Biochemist: The target is a MaoC-like domain-containing protein from Bacillaceae, with this sequence: MISFYEEMEIEITEHLVKQYAAVSGDTNPIHLLKAAANQAGFPIQVAHGMLSMAMGAKIISPLLLNGWMLSNYKMTFSSPLFVYDILRLKTEMVTQTNQRISLKAIGENQHRDRVVCGKIEFRNE

The starting minibinder is: MEFDLDELLEIIKEAREELGEDFDASEEEDLKRFVDLLREAGVRVALTKATMTYEGETVEAPFAMPYEPSDDSAPFSLPAKDLPF

Modelled complex:
Amino acid sequence: MISFYEEMEIEITEHLVKQYAAVSGDTNPIHLLKAAANQAGFPIQVAHGMLSMAMGAKIISPLLLNGWMLSNYKMTFSSPLFVYDILRLKTEMVTQTNQRISLKAIGENQHRDRVVCGKIEFRNE
Amino acid sequence: MEFDLDELLEIIKEAREELGEDFDASEEEDLKRFVDLLREAGVRVALTKATMTYEGETVEAPFAMPYEPSDDSAPFSLPAKDLPF
């Protein structure tokens, strides 16, 4: 049985990507400068591939605050996410026992192109 | 305790400076030391194994994710592994 857990939507702004670069230490110019992105073959700056995983923290933090431990975080990346895109991240609960939670995660842009999908697993110890 | 982004950046900077130039976030023991420093400063951090797949290629790496109560705070994820897209 699959049940809905959480979803969120966020606009990928230049400011957000600059903040993520500062926090992560990944300052590759394809994320920060349009000219560098163009030279790499992208129409505009690319959001870090890991930014969508970082956004997952906002969805899963209630579980972490209630004593669940993050035991696995699996993601398949299928399309670039660009500055000014809107990321819609949805999760569905696949398994819930007293000892385990497993979520299926899907992230899409504003055109419903798949950006990322995967599973997020938790244990209660 | 909650931190705004500027406070978090300062804590991260101090932790990286303490660990030195040889710090390698992809090395599990180094990442654990980094996480310990963040937790000592009061930052909530989840540490797990991340598995990332792009164009059929799969990478496994340790992954640290600071987290806060749900609100409109800036995203937190350290360290990030850059993918080619």

Structural biologist: All the structures and outcomes here are computed, not measured.

Biochemist: How would binding shift with phenylalanine in place of the binder's Thr48 and glutamate in place of Ser73?

Structural biologist: It would probably weaken greatly, so the starting design remains our reference, the best so far. Thr48, on the first strand, hydrogen-bonds to the target's backbone at Leu70, Ser71 and Asn72. Phenylalanine lies against Leu70 and Tyr73 but cannot make those bonds, and the pose shifts. Loop position 73 keeps its backbone bond to target Lys58. Neither edit is isolated here.

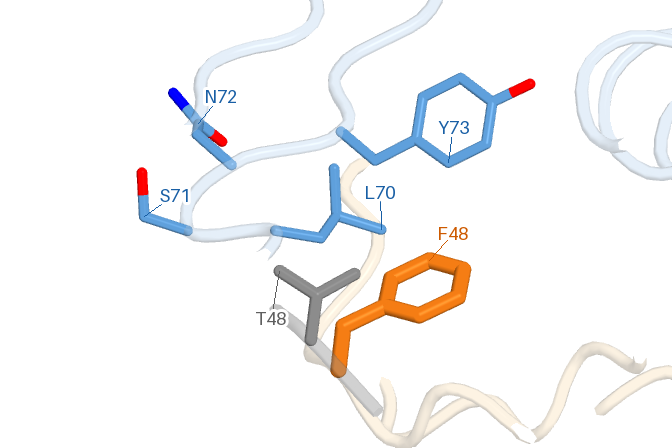
Phenylalanine in place of Thr48 near target Leu70, Ser71, Asn72 and Tyr73, with the old side chain gray, the new orange and target residues blue. Throughout, dashed lines are the polar contacts of just the one model drawn; the discussion ignores those that don't recur across predictions.

Biochemist: Does a candidate with alanine in place of Leu9 and leucine in place of Lys13 bind less or more avidly?

Structural biologist: More avidly, by prediction, and it becomes the reference. In the first helix, Ala9 largely gives up leucine's contacts with target Ala22 and Val23, while Leu13 reaches Val23, where lysine had no lasting contact. Binder Asp6 gains hydrogen bonds to target His15 and Gln19. The pair may seat the helix better.

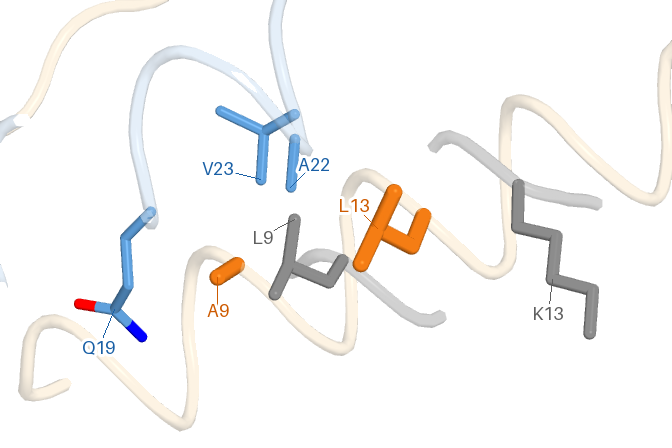
Alanine in place of Leu9 and leucine in place of Lys13, with target Gln19, Ala22 and Val23.

Biochemist: Glutamine in place of Met52 would impair recognition. True?

Structural biologist: Not true here; predicted recognition holds steady, and the reference stays. From the first strand, either side chain rests against the target's hydrophobic Met50, Met53 and Phe77.

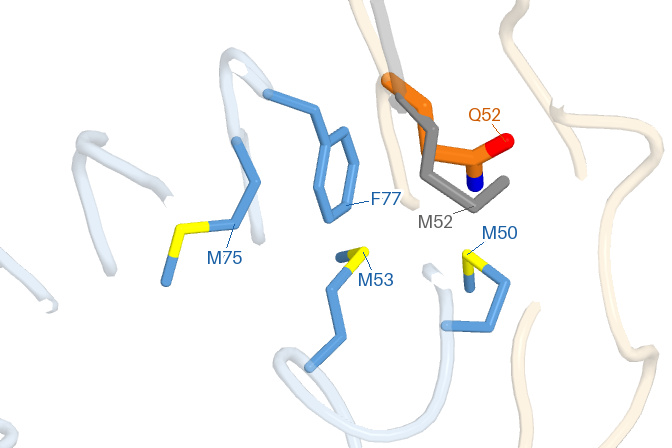
Glutamine in place of Met52, with target Met50, Met53, Met75 and Phe77.

Biochemist: What would asparagine in place of Glu68 do to binding?

Structural biologist: Probably little, so it is not kept. This loop residue loses its backbone hydrogen bond to target Ser61 and only grazes Ser61 and Leu65. That bond seems dispensable.

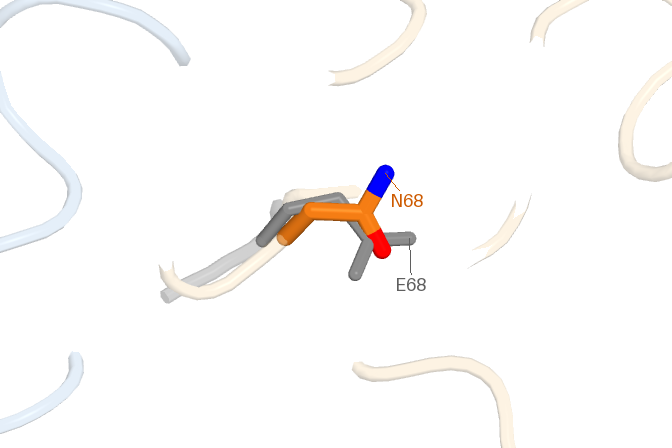
Asparagine in place of Glu68, with no target residue close enough to draw.

Biochemist: Is binding tighter or looser with lysine in place of Ser77?

Structural biologist: Far looser, the prediction says. This small loop serine sits against target Ala54. Lysine finds no stable partner, and the neighboring loop loses contacts with target Met55 and Lys58. A long, charged side chain probably does not fit.

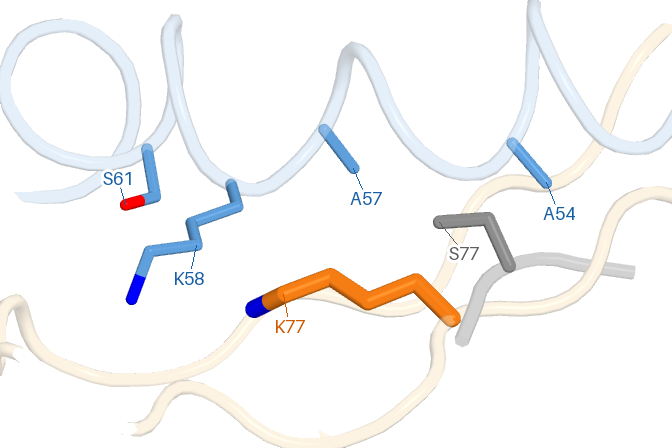
Lysine in place of Ser77, with target Ala54, Ala57, Lys58 and Ser61.

Biochemist: Would leucine in place of Pro66, with arginine in place of Ser77, impair recognition?

Structural biologist: Yes, severely in the model. Position 66, on the second strand, only brushes target Ala57 either way. Arginine trades target Ala54 for Met50. That echoes lysine's apparent misfit, though losing proline's rigidity could contribute.

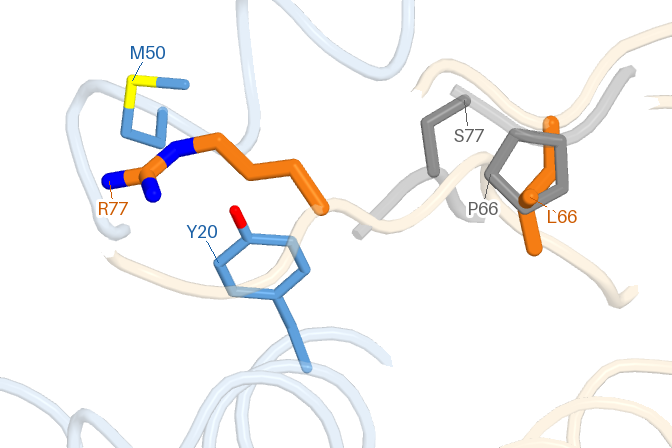
Arginine in place of Ser77 and leucine in place of Pro66, with the old binder laid onto the new pose beside target Tyr20 and Met50.

Biochemist: How would binding respond to tryptophan in place of Thr48?

Structural biologist: It would likely weaken. Like phenylalanine, tryptophan touches target Leu70 and Tyr73 but forfeits threonine's hydrogen bonds. Binder Lys49 also loses its backbone pairing with Tyr73. A small hydroxyl-bearing residue seems to suit this strand edge better than a ring.

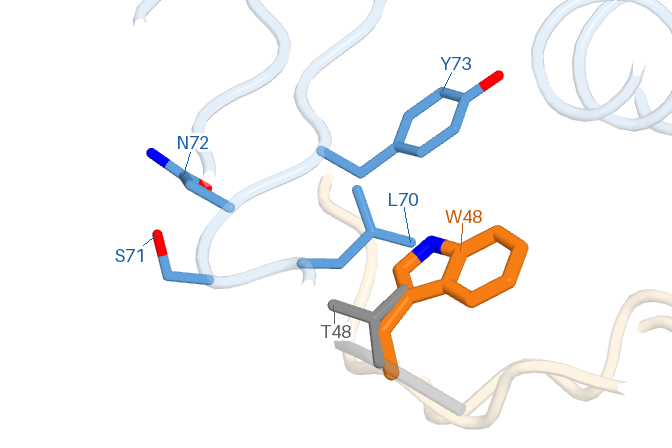
Tryptophan in place of Thr48, with target Leu70, Ser71, Asn72 and Tyr73.

Biochemist: Less or more avid with lysine in place of Arg16 and isoleucine in place of Ala74?

Structural biologist: About equally avid, as computed, so neither is kept. In the first helix, lysine preserves arginine's hydrogen bond to the backbone of target Val23. Loop position 74 has no consistent target contact either way.

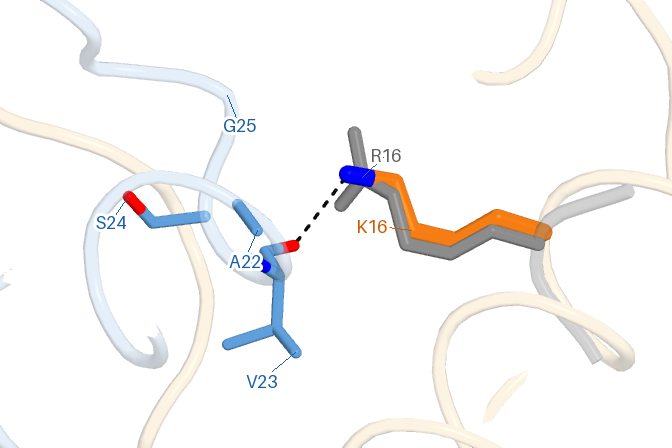
Lysine in place of Arg16, with target Ala22, Val23, Ser24 and Gly25.

Biochemist: Lysine in place of Arg16, with methionine in place of Tyr67, would impair recognition. True?

Structural biologist: True, as predicted. This time lysine loses the bond to target Val23. In the loop, methionine keeps tyrosine's contacts with target Leu64 and Leu65, and meets Ser61 through a backbone bond instead of packing. The broad ring may cover this patch better, but the edits are not separated.

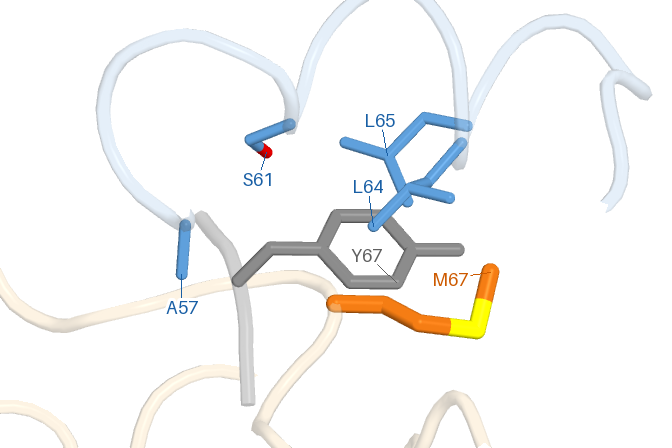
Methionine in place of Tyr67, with target Ala57, Ser61, Leu64 and Leu65.

Biochemist: How would binding shift with glutamine in place of Leu5?

Structural biologist: It would probably strengthen, and this candidate becomes the reference. In the first helix, leucine lay against target Leu16; glutamine instead rests on Gln19 and hydrogen-bonds to it. Pairing two amides plausibly anchors the helix. Binder Met65 also gains contacts with target Ala54 and Tyr73.

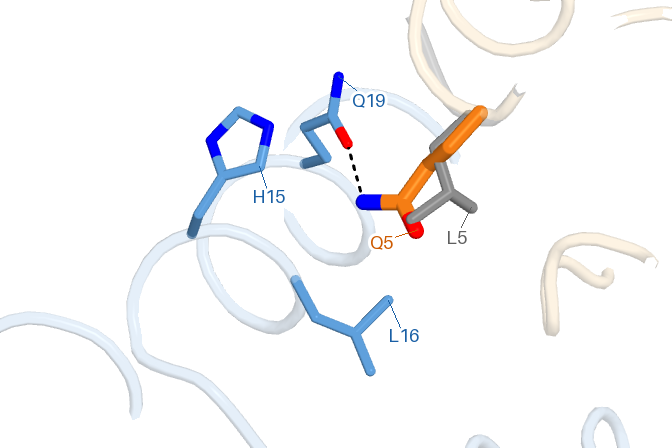
Glutamine in place of Leu5, with target His15, Leu16 and Gln19.

Biochemist: On this reference, does glutamine in place of Met52 bind less or more avidly?

Structural biologist: Much less avidly, by prediction. It still touches target Met50, Met53 and Phe77, but binder Met65 loses its new contacts. A polar amide may suit this greasy patch poorly, although the earlier neutral result suggests the cost depends on the surrounding design.

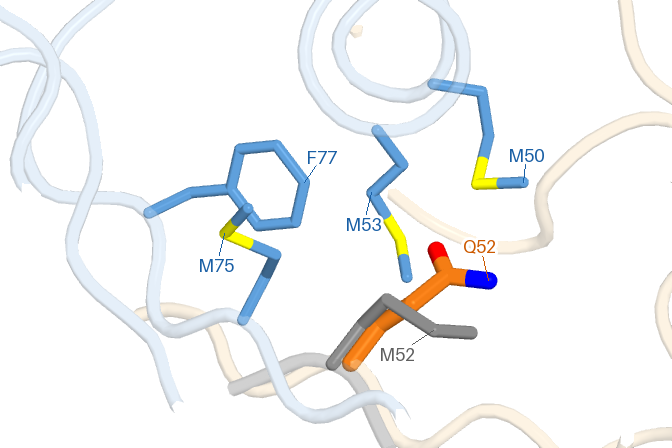
Glutamine in place of Met52, with target Met50, Met53, Met75 and Phe77.

Biochemist: Would glutamine in place of Met52, with isoleucine in place of Ala74, impair recognition?

Structural biologist: Yes, predicted recognition falls. Glutamine keeps the same partners, while isoleucine now reaches target Ile10, Leu16 and Met55, which alanine did not. The drop is smaller than with glutamine alone, so that hydrophobic contact may partly compensate.

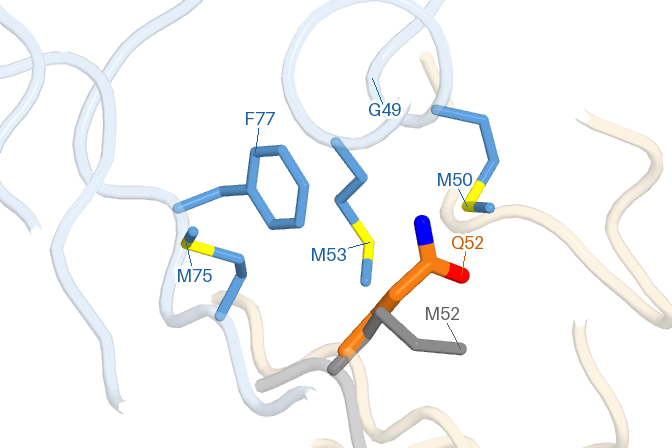
Glutamine in place of Met52, with target Gly49, Met50, Met53, Met75 and Phe77.

Biochemist: What happens with leucine in place of Ala25 and proline in place of Ser77?

Structural biologist: Binding would likely weaken. Loop position 25 stays free of steady target contact. In this reference, Ser77 hydrogen-bonds to target Tyr20; proline substitutes a backbone bond, keeps Ala54 and adds Met50. Either edit could be responsible.

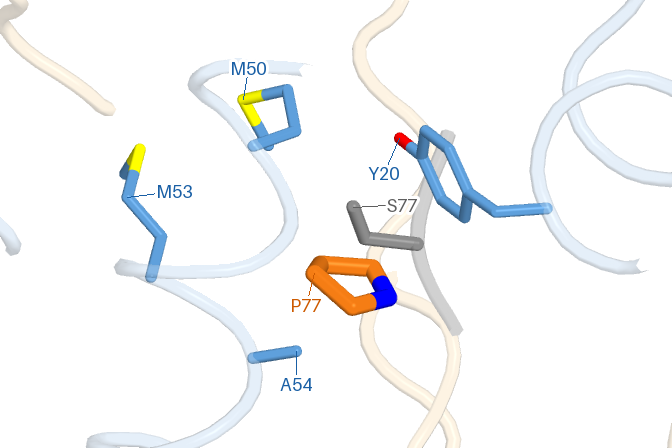
Proline in place of Ser77, with target Tyr20, Met50, Met53 and Ala54.

Biochemist: Tighter or looser with only leucine in place of Ala25?

Structural biologist: Looser, in the model. Neither residue engages the target, so direct contacts do not explain it. Binder Lys49 loses its pairing with target Tyr73, hinting at an indirect effect.

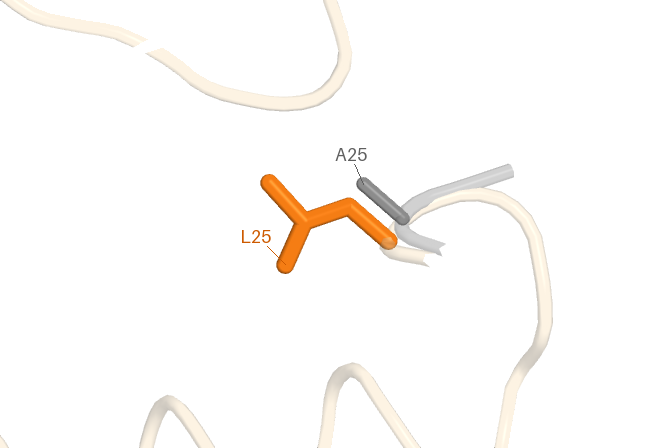
Leucine in place of Ala25, with no target residue close enough to draw.

Biochemist: Lysine in place of Arg16, alone, would impair recognition. True?

Structural biologist: Not true; it is expected to stay level, and the reference stands. Lysine bonds to the target backbone at Val23 and also Ala22. Either long, basic donor apparently serves.

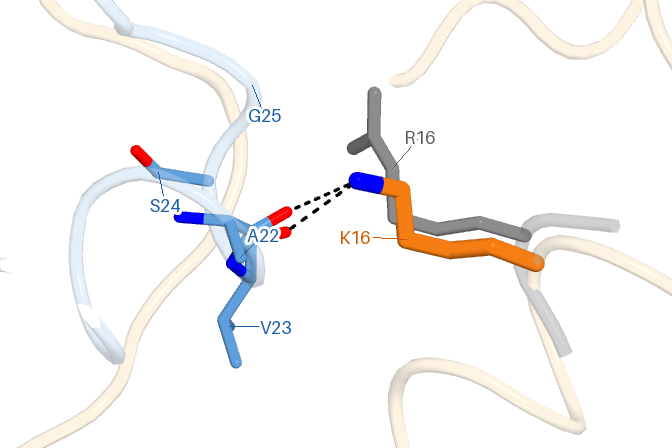
Lysine in place of Arg16, with target Ala22, Val23, Ser24 and Gly25.

Biochemist: How would binding shift with methionine in place of Tyr67 and proline in place of Ser77?

Structural biologist: It would probably weaken sharply. Methionine retains target Leu64 but loses Ser61 and Leu65, while proline again reaches Tyr20 through its backbone. Binder Thr48 also loses bonds to target Ser71 and Asn72. Neither edit appears alone, so their shares are unknown.

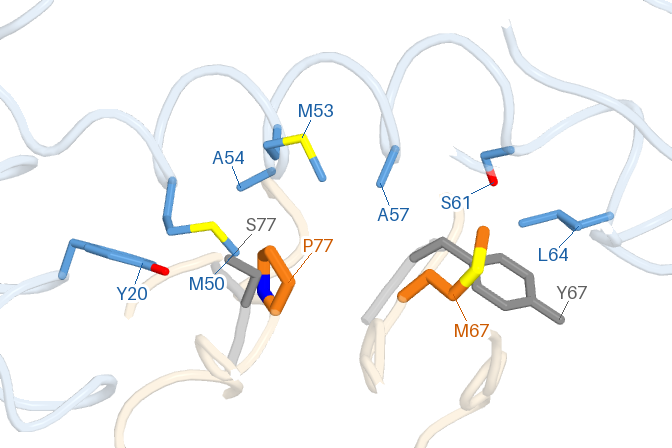
Proline in place of Ser77 and methionine in place of Tyr67, with target Tyr20, Met50, Met53, Ala54, Ala57, Ser61 and Leu64.

Biochemist: Less or more avid with leucine in place of Pro75?

Structural biologist: Less avid, as computed. This loop proline nestles among target Ile10, Leu16, Ala54 and Met55. Leucine exchanges Ala54 for Lys58 and keeps the rest. Both are hydrophobic, so proline's advantage may lie in shaping the loop.

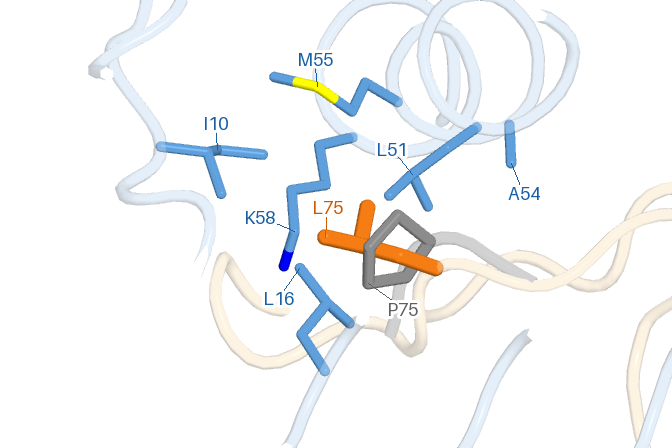
Leucine in place of Pro75, with target Ile10, Leu16, Leu51, Ala54, Met55 and Lys58.

Biochemist: Would phenylalanine in place of Thr51 impair recognition?

Structural biologist: Yes, according to the prediction. This first-strand position still pairs with the backbone of target Tyr73 and Met75 and touches Lys74, but binder Lys49 loses its bond to Tyr73. Threonine's branched side chain favors strands and may steady the pairing.

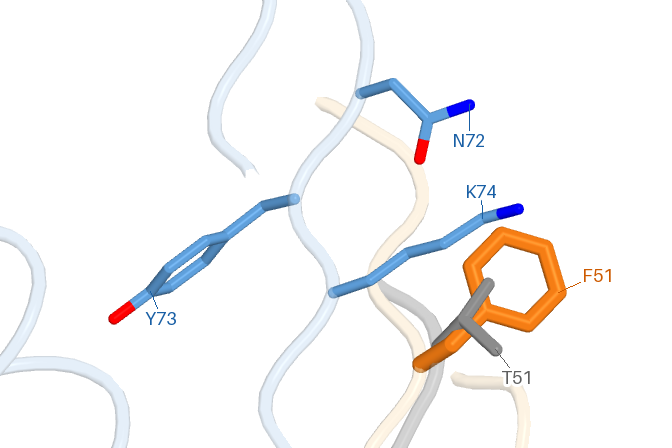
Phenylalanine in place of Thr51, with target Asn72, Tyr73 and Lys74.

Biochemist: What would glutamine in place of Thr53 do to binding?

Structural biologist: It would likely weaken it greatly. Farther along that strand, glutamine keeps the backbone bonds to target Met75 and Phe77 and the contact with Thr76, even adding a Thr76 hydrogen bond and a Lys74 contact. Yet binder Asp6 and Thr48 lose bonds to target His15 and Leu70, respectively. The local gain may come at the expense of the overall fit.

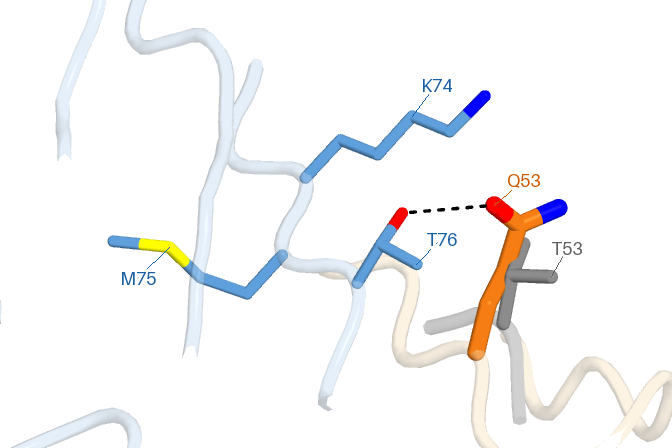
Glutamine in place of Thr53, with target Lys74, Met75 and Thr76.

Biochemist: Which candidate is best overall?

Structural biologist: The one with glutamine in place of Leu5, alanine in place of Leu9 and leucine in place of Lys13. It has a confidently modelled interface and is predicted to bind far better than the start: MEFDQDELAEIILEAREELGEDFDASEEEDLKRFVDLLREAGVRVALTKATMTYEGETVEAPFAMPYEPSDDSAPFSLPAKDLPF

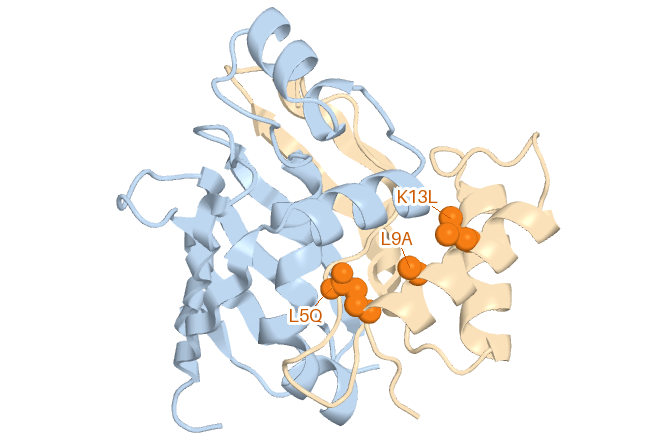
The final complex, with the target pale blue, the binder pale orange and side chains that differ from the start as orange spheres.

Biochemist: What does this target want from a binder?

Structural biologist: The predictions favor a strand paired with target Tyr73, Met75 and Phe77, carrying threonines at binder positions 48, 51 and 53. Hydrophobic Met52, Phe63 and Met65 cover the target surface around Met50, Met53 and Ala57, while Tyr67 covers Leu64 and Leu65.

On the binder's helix, they favor polar Gln5 and Asp6 facing target Gln19 and His15, small Ala9 together with hydrophobic Leu13 near target Ala22, and arginine or lysine at 16 for the target's Val23 backbone. The binder's loop does best with rigid Pro75 and small Ser77.

They disfavor rings at binder positions 48 and 51, glutamine at 53 and, depending on context, at 52, long basic residues at 77, and leucine at 25. An added contact appears to help only when the rest of the interface stays seated.